Engineer: How does a binder cover exposed hydrophobic side chains when arginines and lysines lie right beside them? That is the problem at this largely helical site on the NIF system FeS cluster assembly NifU N-terminal domain-containing protein from Mesomycoplasma.

The target is: MYKDFSKRRDIILSSNKKFNEKKRICLTKNSQINENCDDRASLDLEIFEKKIEKIQFCASGCSLLIASCYLFEKILIKKTINQVKILLDKYEKMINFQEIIPELDSLNALVMVKNHPNRLVCVNIPVKLLKNQLGNYEKNQN

The starting minibinder, of 68 residues, is: QPPLKFSEEYEETGKVDRGFFEMMLDEFLEEHPDHKEARELYREFKKSGRPSLDQAREFDRFFDENSQ

Predicted complex (target, then binder):
């Protein structure tokens, strides 16, 4: 697992590179901020027929924040809301139990982040943003 | 494409993220507690706000030599 340091390094660094190659303009102004490091992110989410039609993070801060934002975009696009909820639950389990979950694909590069408590806040910012917007969506549907 | 390294991040952006570098160096030292060069890098790195290009190259070399 972490015997493959080069793979984990590559996933995080390439995610940052790809995230930053695209100029991003997010319309949603609600951001999450990490007080301990100048991490900041917001999320634009569009749902059509209960599927993620558009997902875009705008973020600045540490490499782990940026990588997690990018990797969530890649894995969640075109997923149903129920699939998103299942993946978010698996992500929390992967981090909390430090256990690889194959369905998480490249997000598994974050499996050891719990050993670094200051980094936990960074990699959970996308989860908080997603849960907030999914909660608002479901509230407005009923 | 070849895997990206810390030195390449530095060459492309002018910096390496301190937090991620530190995290990977901590994990490397946990797996290689007798690695003297990595311990020295850790001490030198703690004196600065972020890794230098030379430090990024040095850490990348440790991965190349000890990833197998």
């Amino acid at each position: 697992m972490y015997k493959d340091f080069s793979k984990r390094r590559d996933i995080i660094l390439s995610s940052n590179k790809k995230f930053n190659e695209k100029k991003r303009i997010c319309l949603t102004k609600n951001s999450q901020i990490n007080e301990n490091c100048d991490d900041r992110a917001s999320l634009d989410l569009e749902i059509f027929e209960k599927k993620i039609e558009k997902i875009q993070f705008c973020a600045s801060g540490c490499s782990l924040l940026i990588a997690s934002c990018y990797l969530f975009e890649k894995i969640l696009i075109k997923k149903t809301i129920n699939q998103v909820k299942i993946l978010l639950d698996k992500y929390e389990k992967m981090i909390n139990f430090q256990e690889i979950i194959p369905e998480l694909d490249s997000l598994n590069a974050l499996v050891m982040v719990k050993n670094h408590p200051n980094r936990l806040v960074c990699v959970n910012i996308p989860v908080k943003l997603l849960k907030n917007q999914l909660g608002n969506y479901e509230k407005n549907q009923n | 494409q070849p895997p990206l390294k810390f030195s390449e991040e530095y060459e492309e952006t002018g910096k390496v993220d301190r937090g991620f570098f530190e995290m990977m160096l901590d994990e490397f030292l946990e797996e290689h507690p007798d690695h003297k060069e990595a311990r020295e890098l850790y001490r030198e790195f703690k004196k600065s706000g972020r890794p230098s290009l030379d430090q990024a190259r040095e850490f990348d070399r440790f991965f190349d030599e000890n990833s197998q």

Analyst: It has to bury nonpolar surface while leaving the charges a partner or access to water. All structures and binding outcomes here are computed, not measured. Each mutant is compared with the incumbent, the best design so far, and residues belong to the binder unless marked as the target's.

Engineer: Does the F28L mutant hold the target as well as the starting design?

Analyst: No, it is predicted to hold less well. F28 in helix 2 rests against target F5, which leucine only grazes, and E27 loses its packing against target H116. The ring probably supplies reach that leucine lacks.

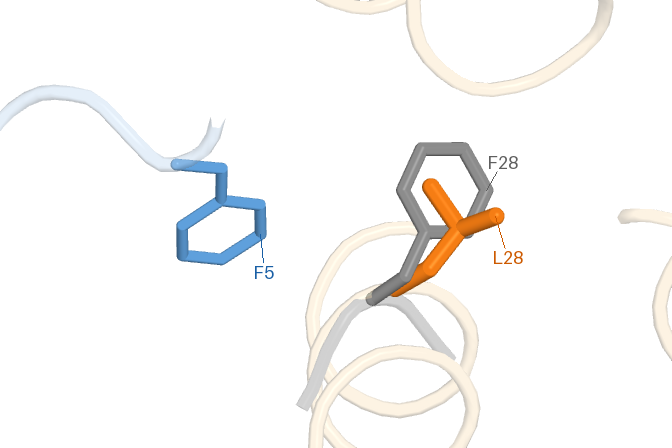
F28L beside target F5, with the old side chain gray, the new one orange and the target's residues blue. Dashes in these pictures mark polar contacts in a single prediction; the text goes by what most predictions agree on, which may be fewer bonds.

Engineer: What is the expected outcome of L4F with D64N?

Analyst: Probably much weaker binding. Loop residue L4 makes backbone hydrogen bonds to target R9 and D10 and lies against target L13, S14 and K17, while D64 in helix 4 skims target R9. The mutant has no reliable pose, so neither mutation can be singled out.

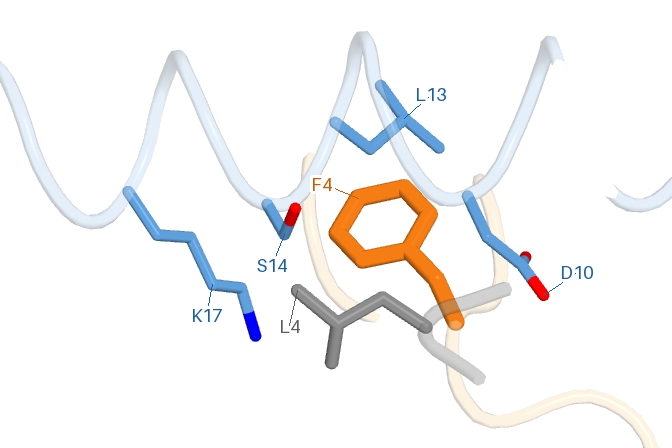
L4F with target D10, L13, S14 and K17.

Engineer: Does L4Y impair binding?

Analyst: No, predicted binding is left intact. Tyrosine keeps the same packing partners and the backbone bond to target D10, though not the one to target R9. A ring evidently fits here, but brings no advantage, so L4 stays.

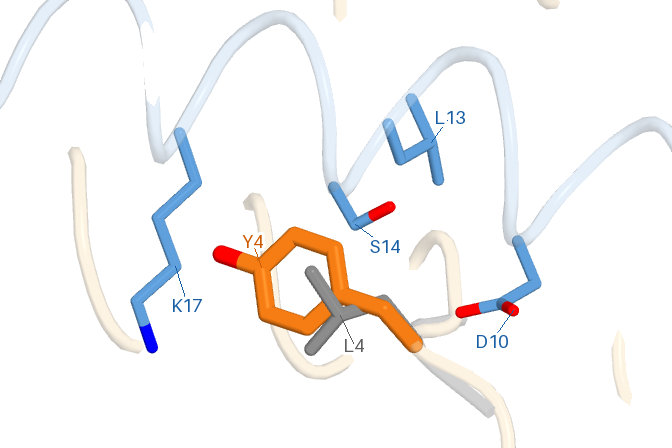
L4Y with target D10, L13, S14 and K17.

Engineer: Does the E9W mutant hold on as well as the incumbent?

Analyst: No, its predicted hold is far weaker. E9 in helix 1 leans on target L13, and with tryptophan the binder cannot be placed with confidence. The fused rings may be too bulky for this spot.

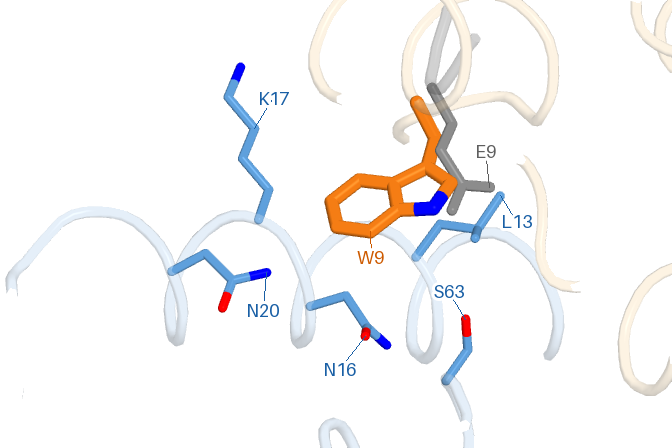
E9W with target L13, N16, K17, N20 and S63.

Engineer: What should we expect from F63Y?

Analyst: Diminished binding is predicted. Either ring, projecting from helix 4, meets target F5 and R9, but in the mutant E27 stops packing against target H116. The added hydroxyl may be awkward to accommodate, although the local contacts show no clear cause.

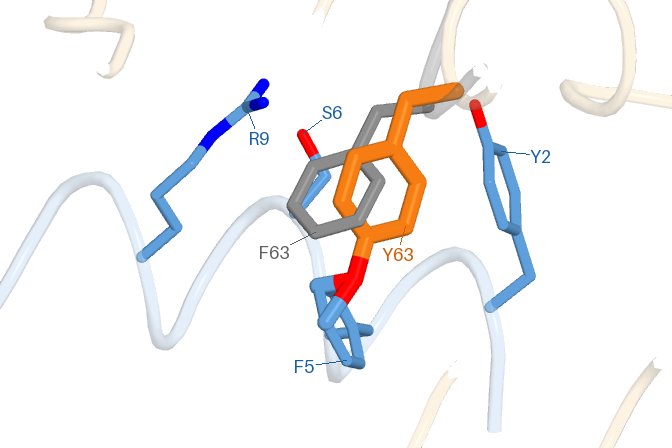
F63Y with target Y2, F5, S6 and R9.

Engineer: Does L4V with E12K impair binding?

Analyst: No, modelled binding is about the same. Valine retains the backbone bond to target D10 and contact with target L13 and S14, but loses target R9 and K17. In helix 1, E12K replaces a salt bridge to target K17 with neighboring positive charges. That bridge seems dispensable, at least in this pairing. Neither mutation is kept.

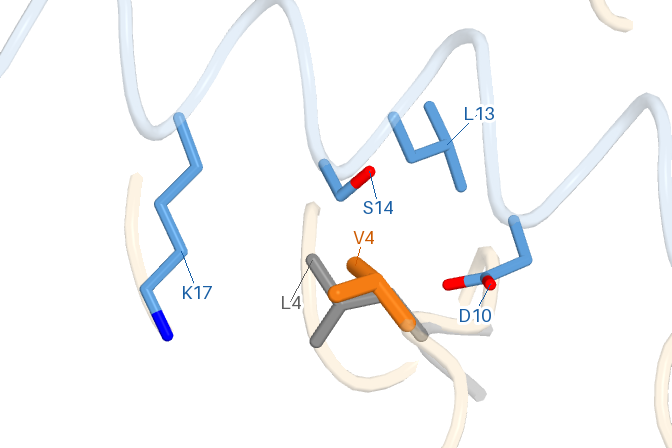
L4V with target D10, L13, S14 and K17.

Engineer: With L4P and E27D, does the binder hold on as before?

Analyst: No, it is expected to hold less well. Proline still touches target L13 and S14, but loses target K17 and the backbone hydrogen bonds. In helix 2, D27 preserves the glutamate's contacts with target F5, R8 and H116, and M24 gains target R9. Proline's missing amide hydrogen is a plausible cause, but the pair leaves that unsettled.

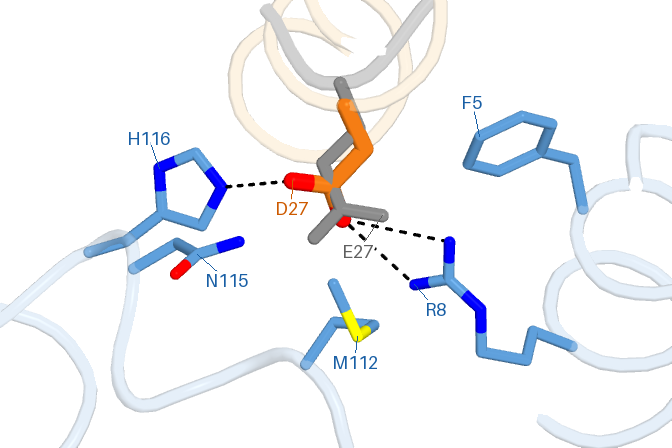
E27D with target F5, R8, M112, N115 and H116.

Engineer: What is the expected outcome of K5Y with F6D?

Analyst: Probably a large loss of binding. K5 in the loop lies along target R9, and F6 in helix 1 covers target R9 and L13. No dependable pose emerges for the mutant. Replacing that ring with a carboxylate could be costly, though K5Y may contribute.

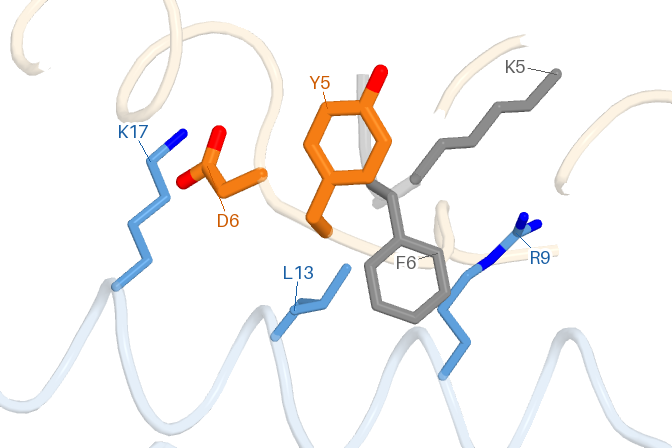
F6D and K5Y laid onto the earlier design's pose, with target R9, L13 and K17.

Engineer: Does F6L alone impair binding?

Analyst: Yes, predicted binding is severely impaired. The ring's contacts with target R9 and L13 give way to an uncertain placement of the whole binder. Leucine is also hydrophobic, so phenylalanine's size or flat face probably matters.

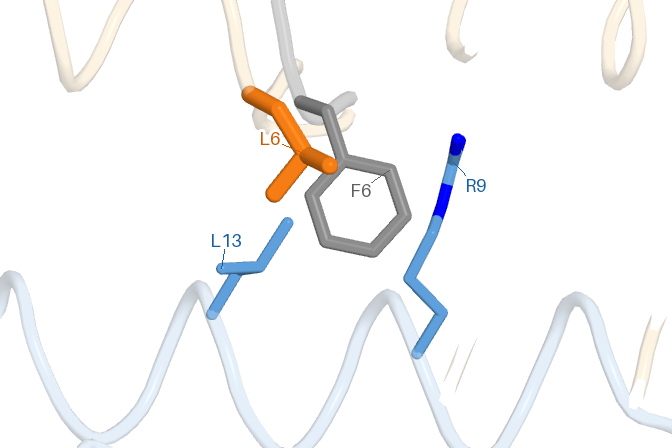
F6L with target R9 and L13.

Engineer: Does the D17A mutant keep the incumbent's hold?

Analyst: No, it is predicted to hold far less well. D17 sits in a loop against target C62 and S63, and the alanine mutant finds no convincing pose. Aspartate may shape the loop as well as touch the target.

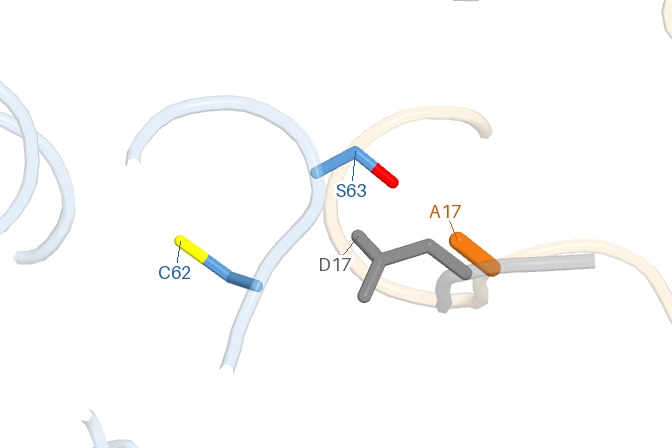
D17A with target C62 and S63.

Engineer: What is expected of M23A with E31R?

Analyst: Much weaker binding is predicted. Both lie in helix 2. M23 spans target L64 and H116, whereas alanine keeps only the histidine, adding a backbone bond to it. R31 touches target F5 as E31 does and bonds to the backbone of target K3, but brings positive charge near target R8. E27 also trades target H116 for target M112. Lost packing and repulsion could each contribute.

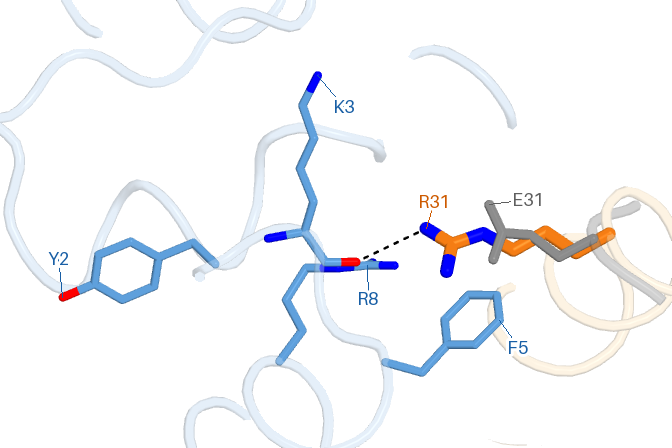
E31R with target Y2, K3, F5 and R8.

Engineer: Does P2Y impair binding?

Analyst: Yes, computed binding is impaired. P2, in the opening loop, has no lasting contact with the target, and tyrosine merely brushes target D10. The contacts do not explain the loss.

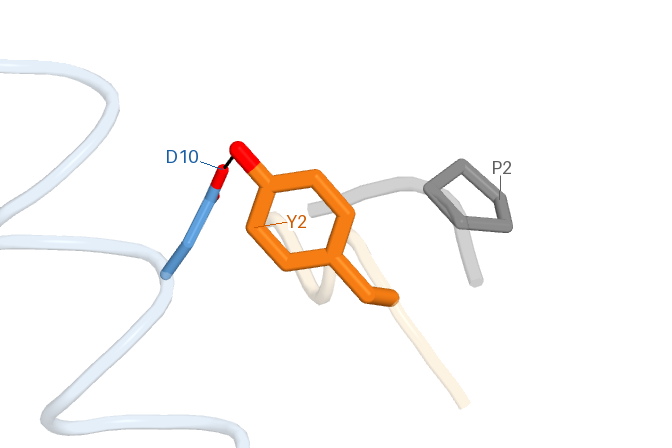
P2Y near target D10, with the old binder laid onto the new pose.

Engineer: Does the D60R mutant hold on as well as before?

Analyst: No, its modelled hold is much poorer. D60 in helix 4 forms a salt bridge with target R9, and reversing the charge leaves no trustworthy pose. Repulsion between the arginines is a likely reason.

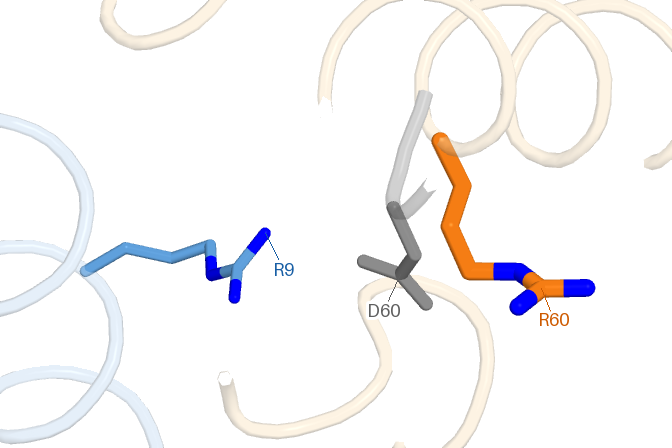
D60R with target R9.

Engineer: What is the expected outcome of F20V with M24I?

Analyst: Probably sharply diminished binding. From helix 2, F20 reaches target R9, I12, L13, S63 and L64, while M24 meets target F5 and R8. The mutant's placement is uncertain. Both replacements have less reach and branch close to the backbone, which may spoil the fit, but their effects cannot be separated.

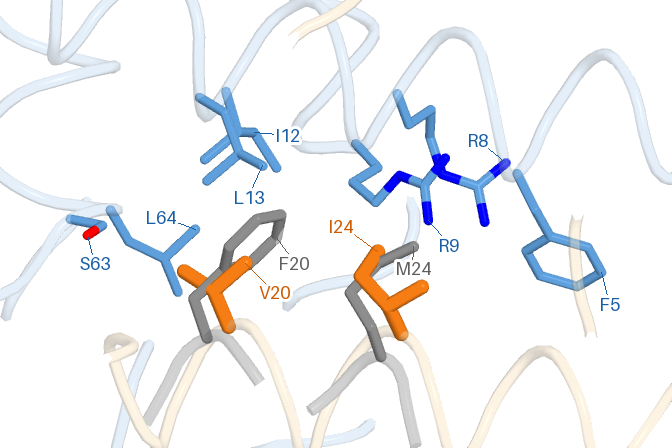
F20V and M24I with target F5, R8, R9, I12, L13, S63 and L64.

Engineer: Does E9Y impair binding?

Analyst: No, it improves predicted binding, and this mutant becomes the incumbent. Tyrosine keeps the glutamate's contact with target L13 and extends to target N16 and K17. That apparently outweighs the packing lost between L4 and target S14, and between E27 and target H116. A single ring with a polar tip may suit this partly polar surface where tryptophan does not.

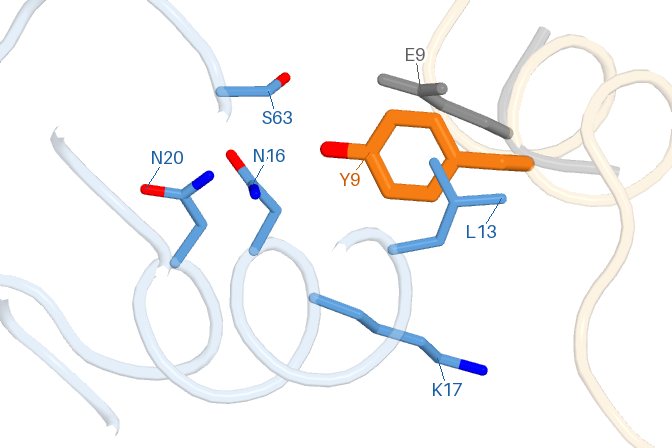
E9Y with target L13, N16, K17, N20 and S63.

Engineer: With Y9 in place, does the D17S mutant hold on as well?

Analyst: No, it is expected to hold far less well. Aspartate lies against target C62 and S63, while the new side chain only just reaches the latter. As with alanine, a smaller, neutral residue seems a poor substitute.

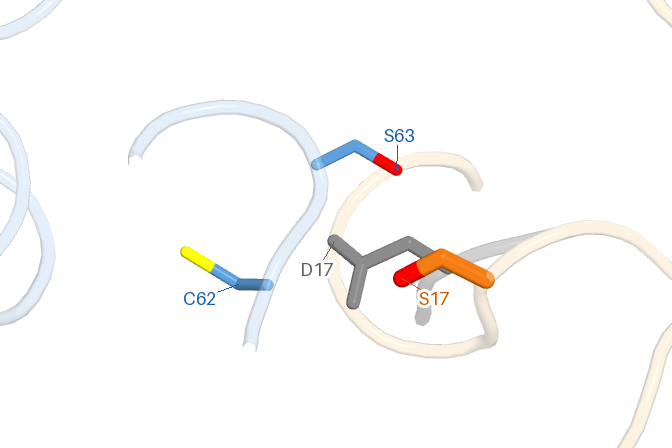
D17S with target C62 and S63.

Engineer: What should we expect from K47R?

Analyst: Essentially unchanged binding is predicted. Neither side chain at this helix 3 position engages the target steadily, and the charge is conserved. The incumbent keeps K47.

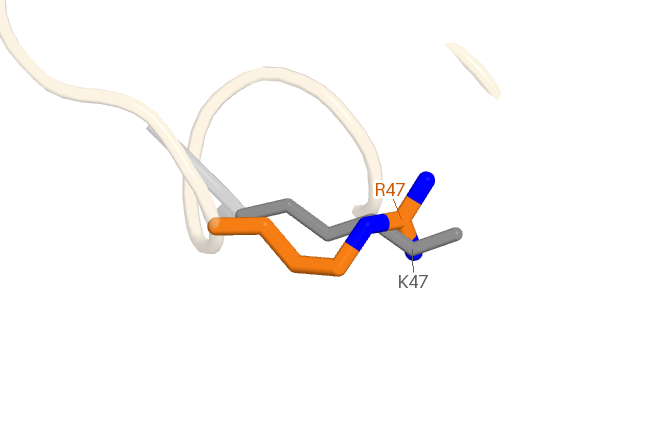
K47R, with no target residue near enough to be drawn.

Engineer: Does D26E with F63L impair binding?

Analyst: No, modelled binding improves, and both mutations join E9Y in the incumbent. In helix 2, D26 rests against target H116, whereas the longer glutamate makes a hydrogen bond to it. L63 keeps the phenylalanine's contacts with target F5 and R9. The gain could come from the new bond, a better fit of leucine, or both.

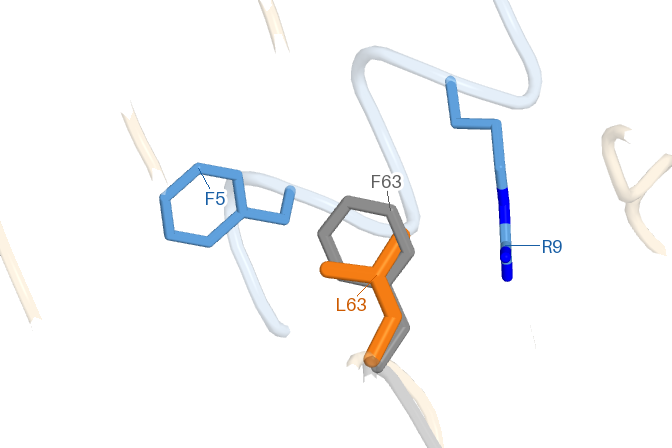
F63L with target F5 and R9.

Engineer: Does a mutant with D17S and M23G hold on as well as that incumbent?

Analyst: No, it is predicted to hold less well. S17 exchanges packing against target C62 and S63 for a hydrogen bond to the latter. G23 bonds through its backbone to target H116, but gives up methionine's packing there and against target L64. Elsewhere, L4 and E26 lose their bonds to target D10 and H116 respectively, and K5 nears the like charge of target R9. New contacts of L4 with target K17 and F20 with target R9 apparently do not compensate.

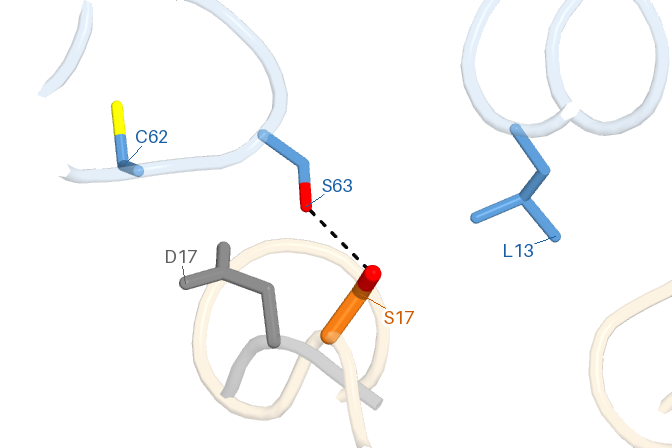
D17S with target L13, C62 and S63.

Engineer: Which design is best overall?

Analyst: The one carrying E9Y, D26E and F63L. It is predicted to bind far better than the start, and its interface is modelled with confidence.

Its sequence is: QPPLKFSEYYEETGKVDRGFFEMMLEEFLEEHPDHKEARELYREFKKSGRPSLDQAREFDRFLDENSQ

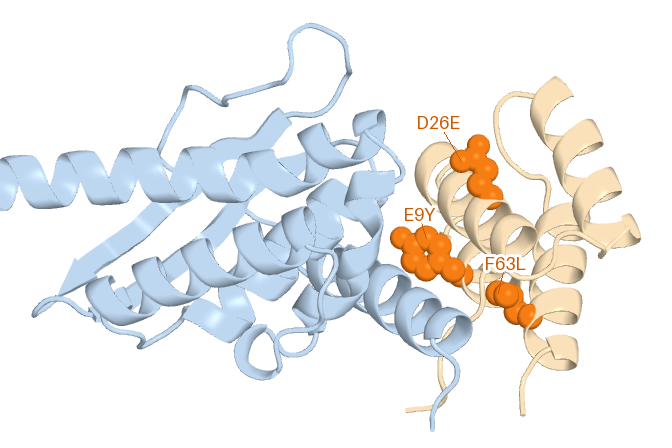
The final complex, with the target pale blue, the binder pale orange and the side chains of E9Y, D26E and F63L as orange spheres.

Engineer: What does this target want from a binder?

Analyst: The predictions favor a continuous nonpolar face with closely fitted side chains. Phenylalanine at position 6 covers target R9 and L13, and tyrosine at 9 extends the cover to target N16 and K17. F20 and M23 share target L64, while M24, F28 and L63 gather around target F5. The evidence for F20, M23, M24 and L63 comes only from paired mutations.

Around that face, they favor acidic partners: D60 and D64 for target R9, E27 for target R8 and H116, and E26 for target H116, though its benefit is seen only together with L63. They also favor aspartate at 17, beside target C62 and S63. Position 4 accepts tyrosine, or valine alongside K12, with its backbone bond to target D10 preserved.

They weigh against shrinking F6, D17 or F28, against tryptophan at 9 or tyrosine at 2 or 63, and against arginine at 60. Proline at 4 and arginine at 31 are suspect, though neither is tested alone. Charge seems to matter unevenly: the predictions tolerate a reversal facing target K17, but strongly favor keeping a carboxylate facing target R9.